Single and paired replacements in an antibody Fv against a VOC family protein

The starting design is an antibody Fv that sits against a helix and the neighbouring strand and loops of its target, a VOC family protein from Alphaproteobacteria. Every structure and binding outcome described here is computed, not measured.

Target sequence: MGEGTHVAFRVENRAMVHAFHAAGLRAGGKDNGAPGLRPRYGASYYAAFILDPDGINVEAVCYAMEEPSASVDGDAP

Starting design: VH: QVQLVQSGAEVKKPGASVKVSCKAFGYTFTDHYLHWVRQAPGQGLEWVGWIVPGAGYPKYAQKFQGRVTMTRDTSISTAYMELSRLRSDDTAVYYCAREDADDYSLWLGVWGQGTMVTVSS VL: DIQMTQSPSSVSASVGDRVTIACRASQDIYKELNWYQQRPGKAPQLLIYAASYLHSGVPSRFSGSGSGTDFTLTINSLQPEDFATYYCQQDLEDPKTFGGGTKLEIK

Modelled complex:
């Protein structure tokens, strides 16, 4: 499995996308797309990309929470 | 409890280099990206870059590419930013800041006290 | 790079006033916008993230709104400790860019 191969997997939230990116760099990969929103793939598509030492493009993606659980800030009783 | 403590103020001549340190306390140093942000006197905030401490892997703003080096020593939970070929418009307070996150966003939640770097002839 | 423009650059107000600060992005940044408060001589502190979420410990008199390119920070019933400089910051992409700041001064 060499160059041009792309592996993607879904993670639960943006913090996990960042954790994936940090772990890939620690394991000897190279930054191939820092964590960030990728609107051209979908409005909530948040992803990071690591080029592993064998040339595989590894991606973690989450779909940003479009509606946080219930009402937001300032709703404390 | 959680804090970032930076090295003291520096006065440098144009053309010299400066290395600012940022020591982390109260959290696992390798669990968070660490950013560097500077602020010239009377001016706004300018992002310099980040480092992933567990990997020692930096990313720099294009403006600083070739002049800035970010490193760290995980054994003492300390990050470093070195800026070379200093000029007078590099005079600024340099902050380190820890990236924090929740399920929805990321922000710079813990800031060092700042290190004033003055570059003058 | 994404340019962030704040207005006004300064505002004078009295304790108890309502103040609104605007931040505009040069391109769509969705809700990837943070607000920071900086008191004189201090490091910035987070107020609001994701355009509208209050950071832990931030008083409810602060609120944020907006999405896309136009964002607003509102401070209701100003208190003496609110006289500071406020910065917006986009978190969509590197380089992370900040607005030019809005200095809020006591009248």
């Amino acid at each position: 499995m060499g160059e041009g191969t792309h592996v993607a997997f879904r993670v639960e939230n943006r913090a996990m996308v960042h954790a994936f990116h940090a772990a890939g760099l620690r394991a000897g990969g190279k930054d191939n797309g820092a964590p960030g929103l990728r609107p051209r793939y979908g409005a909530s598509y948040y992803a990071a990309f690591i080029l592993d030492p064998d040339g595989i493009n590894v991606e973690a993606v989450c779909y940003a929470m479009e509606e946080p659980s219930a009402s937001v800030d300032g709703d404390a009783p | 409890q959680v804090q970032l403590v930076q090295s003291g103020a520096e006065v440098k001549k144009p053309g010299a280099s400066v290395k600012v340190s940022c020591k982390a306390f109260g959290y696992t140093f390798t669990d968070h990206y660490l950013h560097w942000v500077r602020q010239a006197p009377g001016q706004g905030l300018e992002w310099v870059g980040w480092i992933v401490p567990g990997a020692g892997y930096p990313k720099y703003a294009q403006k600083f590419q070739g002049r800035v080096t970010m490193t760290r020593d995980t054994s003492i939970s300390t990050a470093y930013m070195e800026l070379s070929r200093l000029r007078s418009d590099d005079t600024a307070v340099y902050y380190c800041a820890r990236e924090d996150a929740d399920d929805y966003s990321l922000w710079l939640g813990v800031w060092g006290q700042g290190t004033m770097v003055t570059v003058s002839s | 790079d994404i340019q962030m423009t704040q207005s006004p650059s300064s505002v004078s107000a009295s304790v108890g006033d309502r103040v609104t600060i605007a931040c505009r992005a040069s391109q769509d940044i969705y809700k990837e916008l943070n607000w920071y408060q900086q008191r004189p001589g201090k490091a910035p502190q987070l107020l609001i993230y994701a355009a509208s979420y209050l950071h832990s410990g931030v008083p409810s008199r602060f609120s944020g709104s907006g999405s896309g390119t136009d964002f607003t920070l509102t401070i209701n019933s100003l208190q003496p400790e609110d006289f500071a400089t406020y910065y917006c910051q986009q978190d969509l992409e590197d380089p992370k860019t900040f607005g030019g700041g809005t200095k809020l001064e006591i009248k």

Residues are numbered sequentially along each chain, not by an antibody convention. VH Tyr33 hydrogen bonds to target His21 and the backbone of His18. In CDR-H2, VH Trp50, Val52, Ala55 and Tyr57 together cover target His21, Ala22, Leu25, Arg26 and Asp31. In CDR-H3, VH Glu99 and Leu106 meet target His18, VH Asp103 hydrogen bonds to target Asn13, and VH Tyr104 rests on target Pro68. VL Tyr53 also touches that proline, VL Tyr30 and Leu92 lie against the target loop bearing Leu37 and Pro39, and VL Glu32 forms a salt bridge with target Arg14. Each step is made on, and compared with, the current lead, which at first is this design.

The first step changes VH tryptophan 50 to tyrosine, replacing a ring that rests on target His21. Computed binding goes down, and tryptophan stays. The variant has no reliable pose, so one can only infer that the smaller ring covers this surface less well.

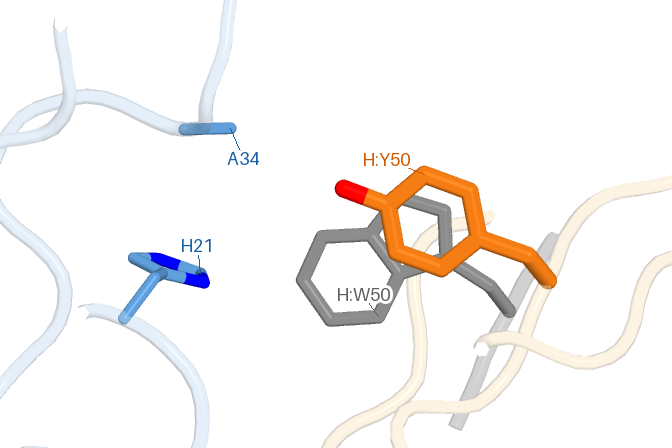
VH tryptophan 50 to tyrosine, with the old side chain in gray, the new one in orange, and target His21 and Ala34 in blue. Dashes in these pictures mark polar contacts in a single prediction; the text follows the consensus of the predictions, so the two can differ.

Step two changes VH serine 105 to glycine in CDR-H3, where the serine only grazes target Arg14. The variant is a better predicted binder and becomes the current lead. Glycine touches Arg14 just as lightly, but the pose shifts: VH Tyr33 now packs against target His21, and VH Asp103 lets go of target Asn13. Glycine allows backbone shapes that other residues resist, so the gain may come from how the loop settles.

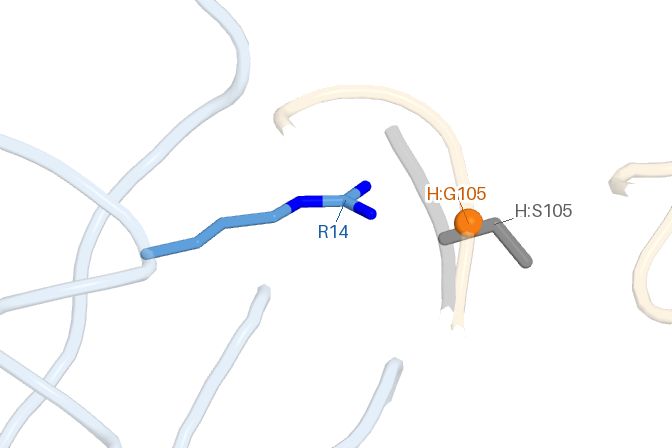
VH serine 105 to glycine near target Arg14, with the old binder laid onto the new pose.

Step three takes VH valine 52 to leucine. The valine lies against Ala22 and Leu25 on the target helix. Computed binding is about the same, and the lead keeps valine. Leucine touches the same residues, while a shift in pose brings VH Tyr33 against both and into a hydrogen bond with the backbone of target Ala22. Added contacts do not always mean a better design.

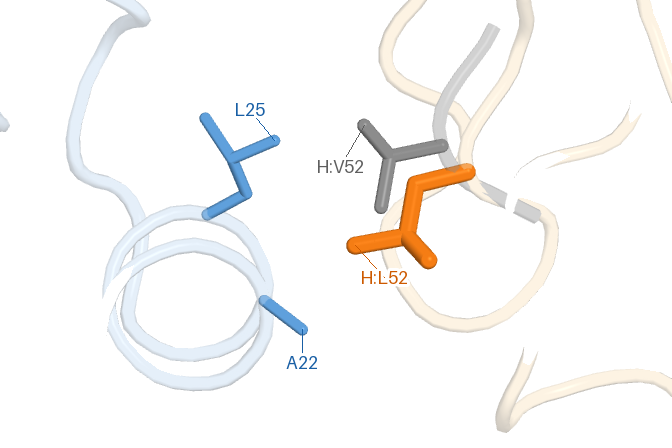
VH valine 52 to leucine beside target Ala22 and Leu25.

In step four the replacement is VH tyrosine 57 to asparagine. In the current lead this tyrosine lies across target Leu25, Lys30 and Asp31 and hydrogen bonds to the Asp31 backbone. Computed binding goes down sharply, and the lead is unchanged. No dependable pose emerges, but asparagine is probably too short to span helix and strand as the ring does.

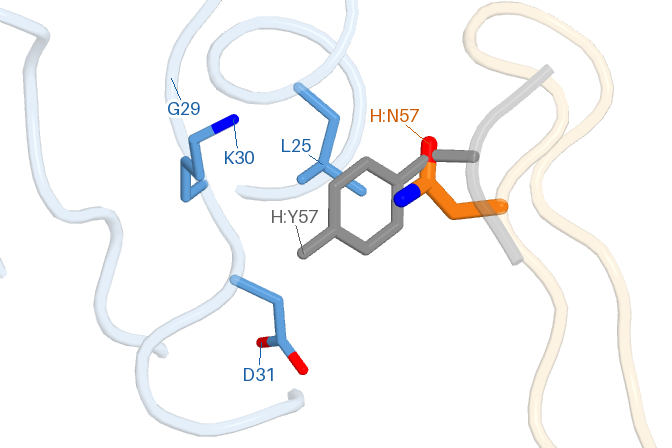
VH tyrosine 57 to asparagine, with target Leu25, Gly29, Lys30 and Asp31.

Step five pairs VH tyrosine 57 to arginine with VL tyrosine 30 to isoleucine. The VH ring covers target Leu25, Lys30 and Asp31, and the VL ring rests on target Pro39. This is a far poorer predicted binder, and neither replacement is kept. The model cannot place it with confidence, and this step alone cannot divide the blame.

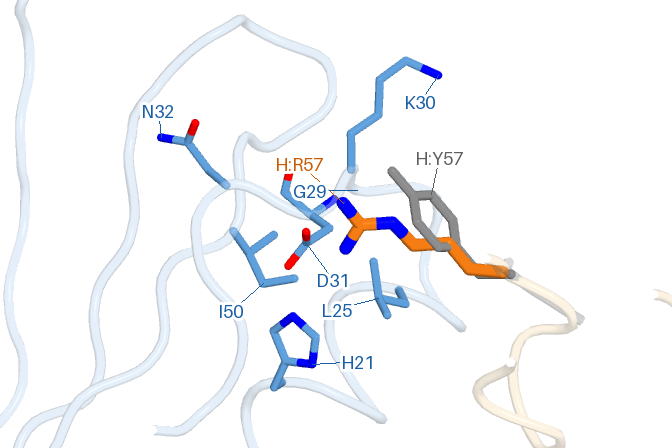
VH tyrosine 57 to arginine, overlaid on the earlier pose, among target residues including His21, Leu25, Lys30 and Asp31.

Step six changes only VH tyrosine 57 to arginine, at the same contact with target Leu25, Lys30 and Asp31. Again computed binding goes far down, with no trustworthy pose, and tyrosine stays. The arginine is therefore enough to cause a large loss, while the effect of VL Ile30 remains unknown. A positive charge near target Asp31 might look attractive, but it apparently cannot replace a flat ring and its hydrogen bond.

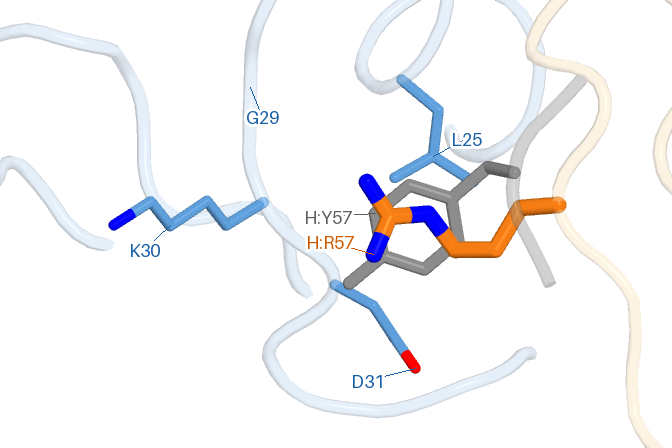
VH tyrosine 57 to arginine, with target Leu25, Gly29, Lys30 and Asp31.

Step seven changes VH leucine 106 to aspartate. The leucine now only brushes target His18, Pro35 and Tyr46. Computed binding holds roughly level, so leucine remains. Aspartate makes hydrogen bonds to target His18 and Tyr46, but the cost of taking a charged group out of water may cancel their benefit.

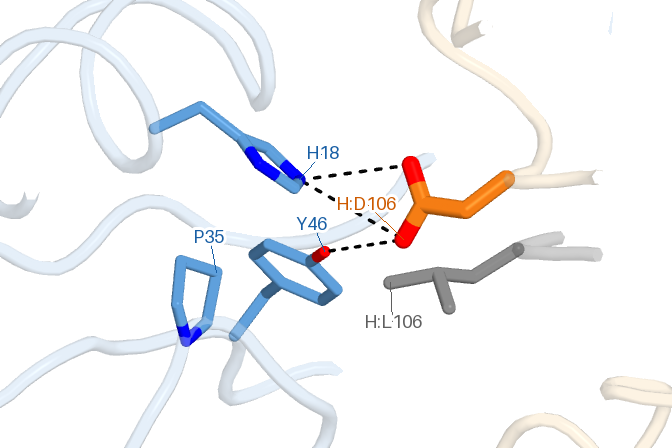
VH leucine 106 to aspartate near target His18, Pro35 and Tyr46.

Step eight takes VH tryptophan 50 to histidine. In the current lead the tryptophan leans on target Asp31. The result is a much poorer predicted binder with an uncertain pose, and it is set aside. Both tyrosine and histidine fall short here, which suggests that the breadth of the double ring matters more than aromatic character alone.

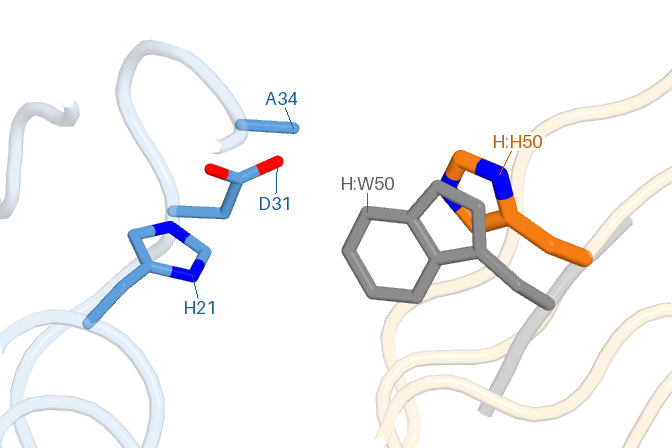
VH tryptophan 50 to histidine, with target His21, Asp31 and Ala34.

Step nine combines VH tyrosine 104 to arginine with VH glycine 105 to arginine. Both old residues make only glancing contact with target Arg14. Computed binding goes down steeply, and the pair is dropped. There is no reliable pose to inspect. The new positive charges may repel Arg14, or the loop may miss its glycine, and the two replacements cannot be judged separately.

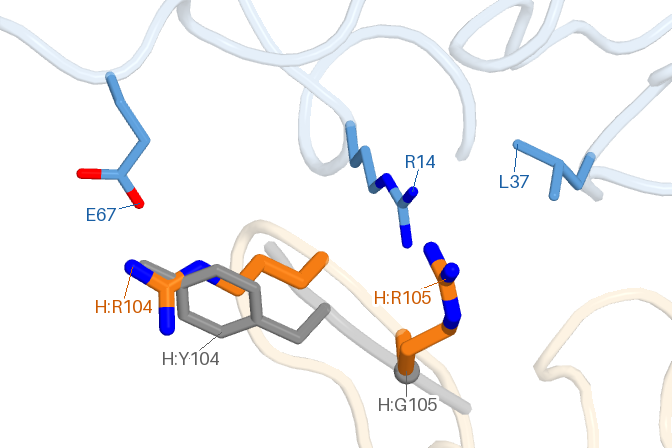
VH tyrosine 104 to arginine and glycine 105 to arginine, overlaid on the earlier pose, with target Arg14, Leu37 and Glu67.

Step ten joins VH glycine 105 to asparagine with VL tyrosine 30 to phenylalanine. The glycine skims target Arg14, and the tyrosine sits on target Pro39. The variant is a far poorer predicted binder, cannot be placed reliably, and is not kept. Losing glycine's flexibility would fit step two, but the missing VL hydroxyl could also matter.

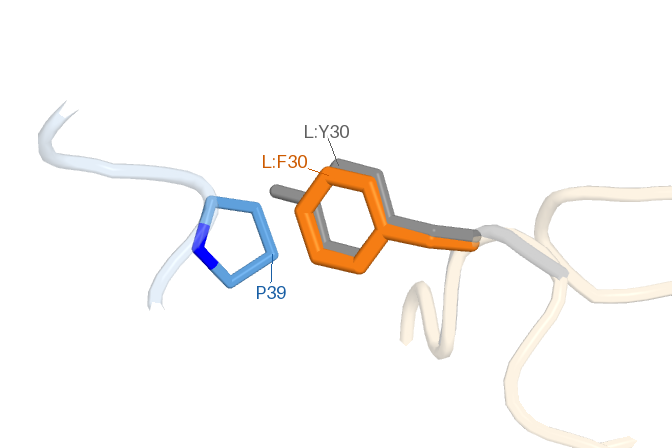
VL tyrosine 30 to phenylalanine beside target Pro39, overlaid on the earlier pose.

Step eleven changes VH lysine 59 to tyrosine in CDR-H2, where the lysine forms a salt bridge with target Asp31. Computed binding goes down, and lysine stays. The tyrosine finds no lasting contact, and the pose shifts. VH Tyr33 trades its packing on target His21 for His18, VH Ala101 meets target Ala15, and VH Tyr57 loses its hydrogen bond to the target Asp31 backbone. The salt bridge seems to help hold its neighbours in register.

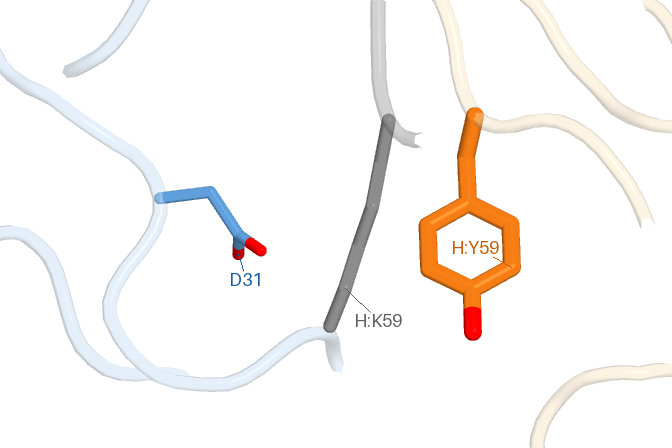
VH lysine 59 to tyrosine near target Asp31.

Step twelve takes VL aspartate 94 to glutamate in CDR-L3. The aspartate scarcely reaches target Ala34. Computed binding goes up by a large margin, and this variant, which also carries VH Gly105, becomes the current lead. The longer side chain puts its negative charge close to target Asp31, an arrangement that would normally be unfavorable. The contacts do not explain this gain.

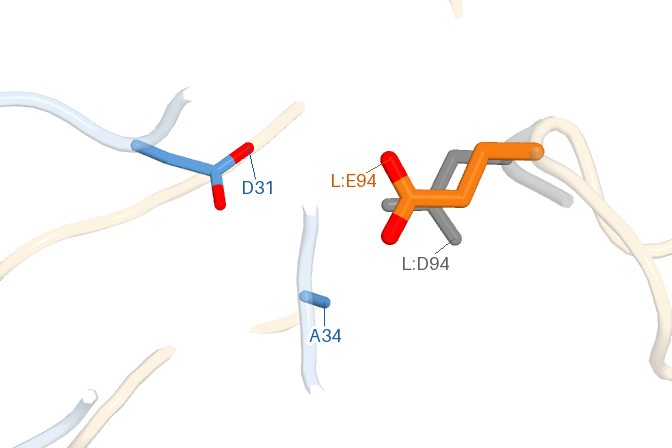
VL aspartate 94 to glutamate, with target Asp31 and Ala34.

In step thirteen the replacement is VH alanine 55 to leucine. The alanine nestles against Leu25 and Arg26 of the target helix. This makes a much poorer predicted binder with no dependable pose, so alanine is retained. Leucine probably needs more room than this close approach allows.

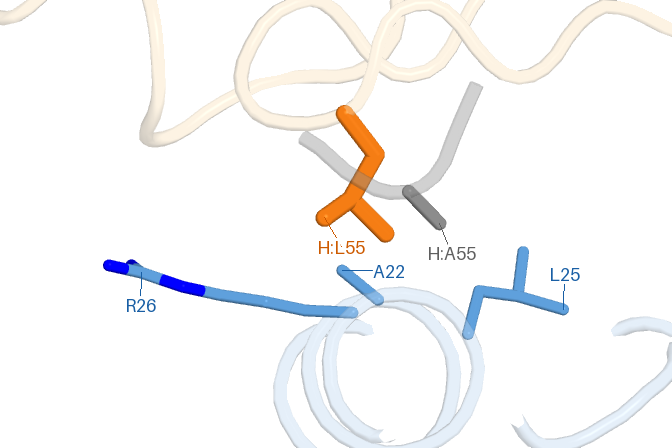
VH alanine 55 to leucine beside target Ala22, Leu25 and Arg26.

Step fourteen changes VH glutamate 99 to serine. The glutamate hydrogen bonds to target His18 in the starting design but only grazes it in the current lead. Computed binding goes down greatly, and glutamate stays. Serine makes no consistent contact with the target. So light a contact hardly explains the loss, and the glutamate may instead support the shape of CDR-H3.

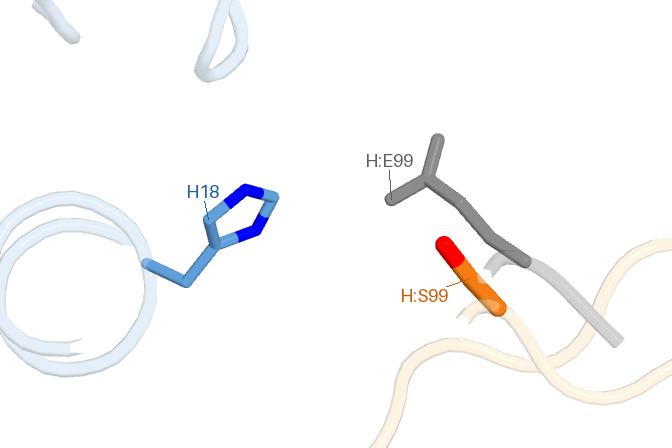
VH glutamate 99 to serine near target His18.

Step fifteen takes VH leucine 106 to tyrosine. The leucine lightly touches target His18, Pro35, Gly36 and Tyr46. The variant is a poorer predicted binder and is left behind. The new ring packs against target His18, which also regains its hydrogen bond with VH Glu99, and VH Tyr33 and Trp50 gain packing on the helix. However, VH Trp50 leaves target Asp31, VH Asp103 loses a backbone hydrogen bond with target Arg14, and VL Leu92 leaves target Pro39. The extra bulk seems to buy local contact at the expense of the wider fit.

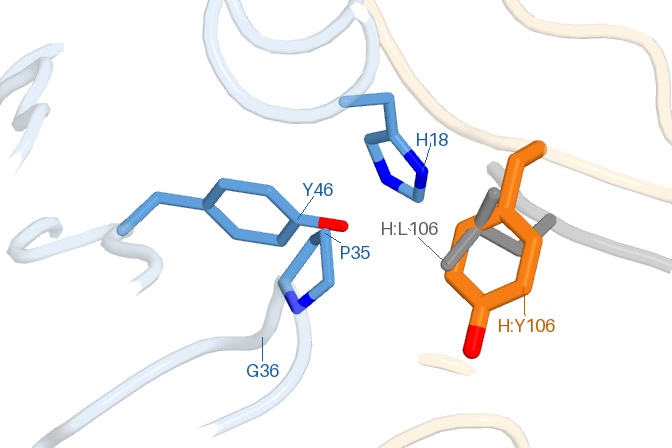
VH leucine 106 to tyrosine, with target His18, Pro35, Gly36 and Tyr46.

Step sixteen changes VH alanine 55 to glycine, removing the methyl group beside target Leu25 and Arg26. Computed binding goes far down, the pose is uncertain, and the lead stands. Together with step thirteen, this suggests a narrow size preference: leucine likely crowds the site, while glycine leaves a gap or loosens the loop.

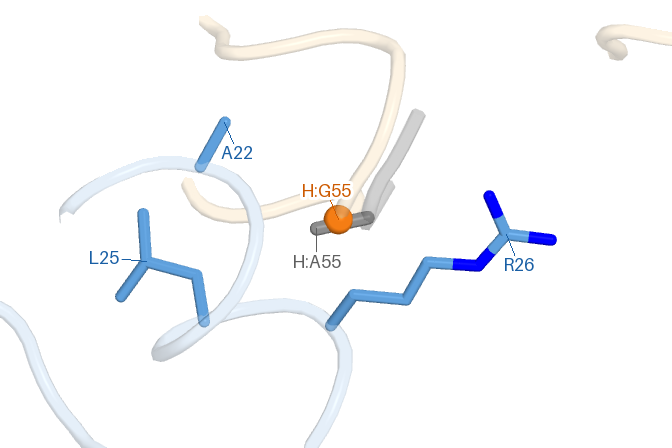
VH alanine 55 to glycine, overlaid on the earlier pose, with target Ala22, Leu25 and Arg26.

Step seventeen pairs VH valine 52 to methionine with VH alanine 101 to phenylalanine. The valine rests on target Ala22 and Leu25, and the alanine just reaches target His18. The pair gives a better predicted binder, which becomes the current lead. Methionine keeps the valine's contacts and extends to target Arg26, phenylalanine lies against target Ala15 and His18, and VH Trp50 gains contact with target Leu25. Fuller nonpolar coverage of the helix is a plausible reason, though neither replacement can be credited alone.

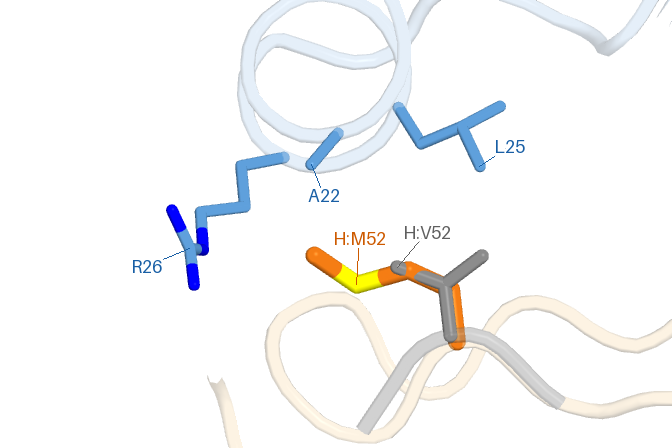
VH valine 52 to methionine beside target Ala22, Leu25 and Arg26.

This lead is the best of the series and a far better predicted binder than the starting design, with a confidently modelled interface. It carries VH Met52, Phe101 and Gly105 together with VL Glu94.

Final design: VH: QVQLVQSGAEVKKPGASVKVSCKAFGYTFTDHYLHWVRQAPGQGLEWVGWIMPGAGYPKYAQKFQGRVTMTRDTSISTAYMELSRLRSDDTAVYYCAREDFDDYGLWLGVWGQGTMVTVSS VL: DIQMTQSPSSVSASVGDRVTIACRASQDIYKELNWYQQRPGKAPQLLIYAASYLHSGVPSRFSGSGSGTDFTLTINSLQPEDFATYYCQQDLEEPKTFGGGTKLEIK

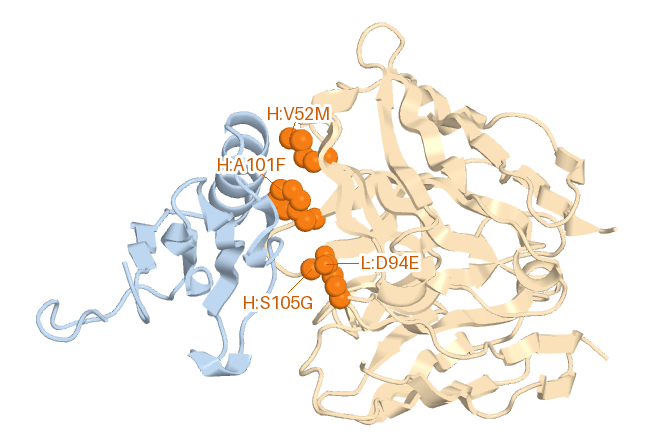
The whole final complex, with the target in pale blue, the binder in pale orange, and side chains that differ from the start as orange spheres.

The predictions favor a binder that covers the target helix from Ala15 to Arg26 and holds the adjacent strand at Asp31. CDR-H2 carries much of this interface, with a broad tryptophan at VH 50, a small alanine at VH 55, a tyrosine at VH 57 that both packs and hydrogen bonds, and a lysine at VH 59 paired with target Asp31. VH Tyr33 adds hydrogen bonds to the helix, and methionine at VH 52 with phenylalanine at VH 101 is favored as a pair. VL Tyr30 and Leu92 cover target Pro39, though neither is tested alone. Glycine at VH 105 and glutamates at VH 99 and VL 94 are also preferred, for reasons their direct contacts do not reveal.

The predictions disfavor smaller rings at VH 50, leucine or glycine at VH 55, nonaromatic polar residues at VH 57, loss of the VH 59 salt bridge, and paired arginines near target Arg14. VH 106 accepts leucine or aspartate, but a bulky tyrosine there lowers computed binding.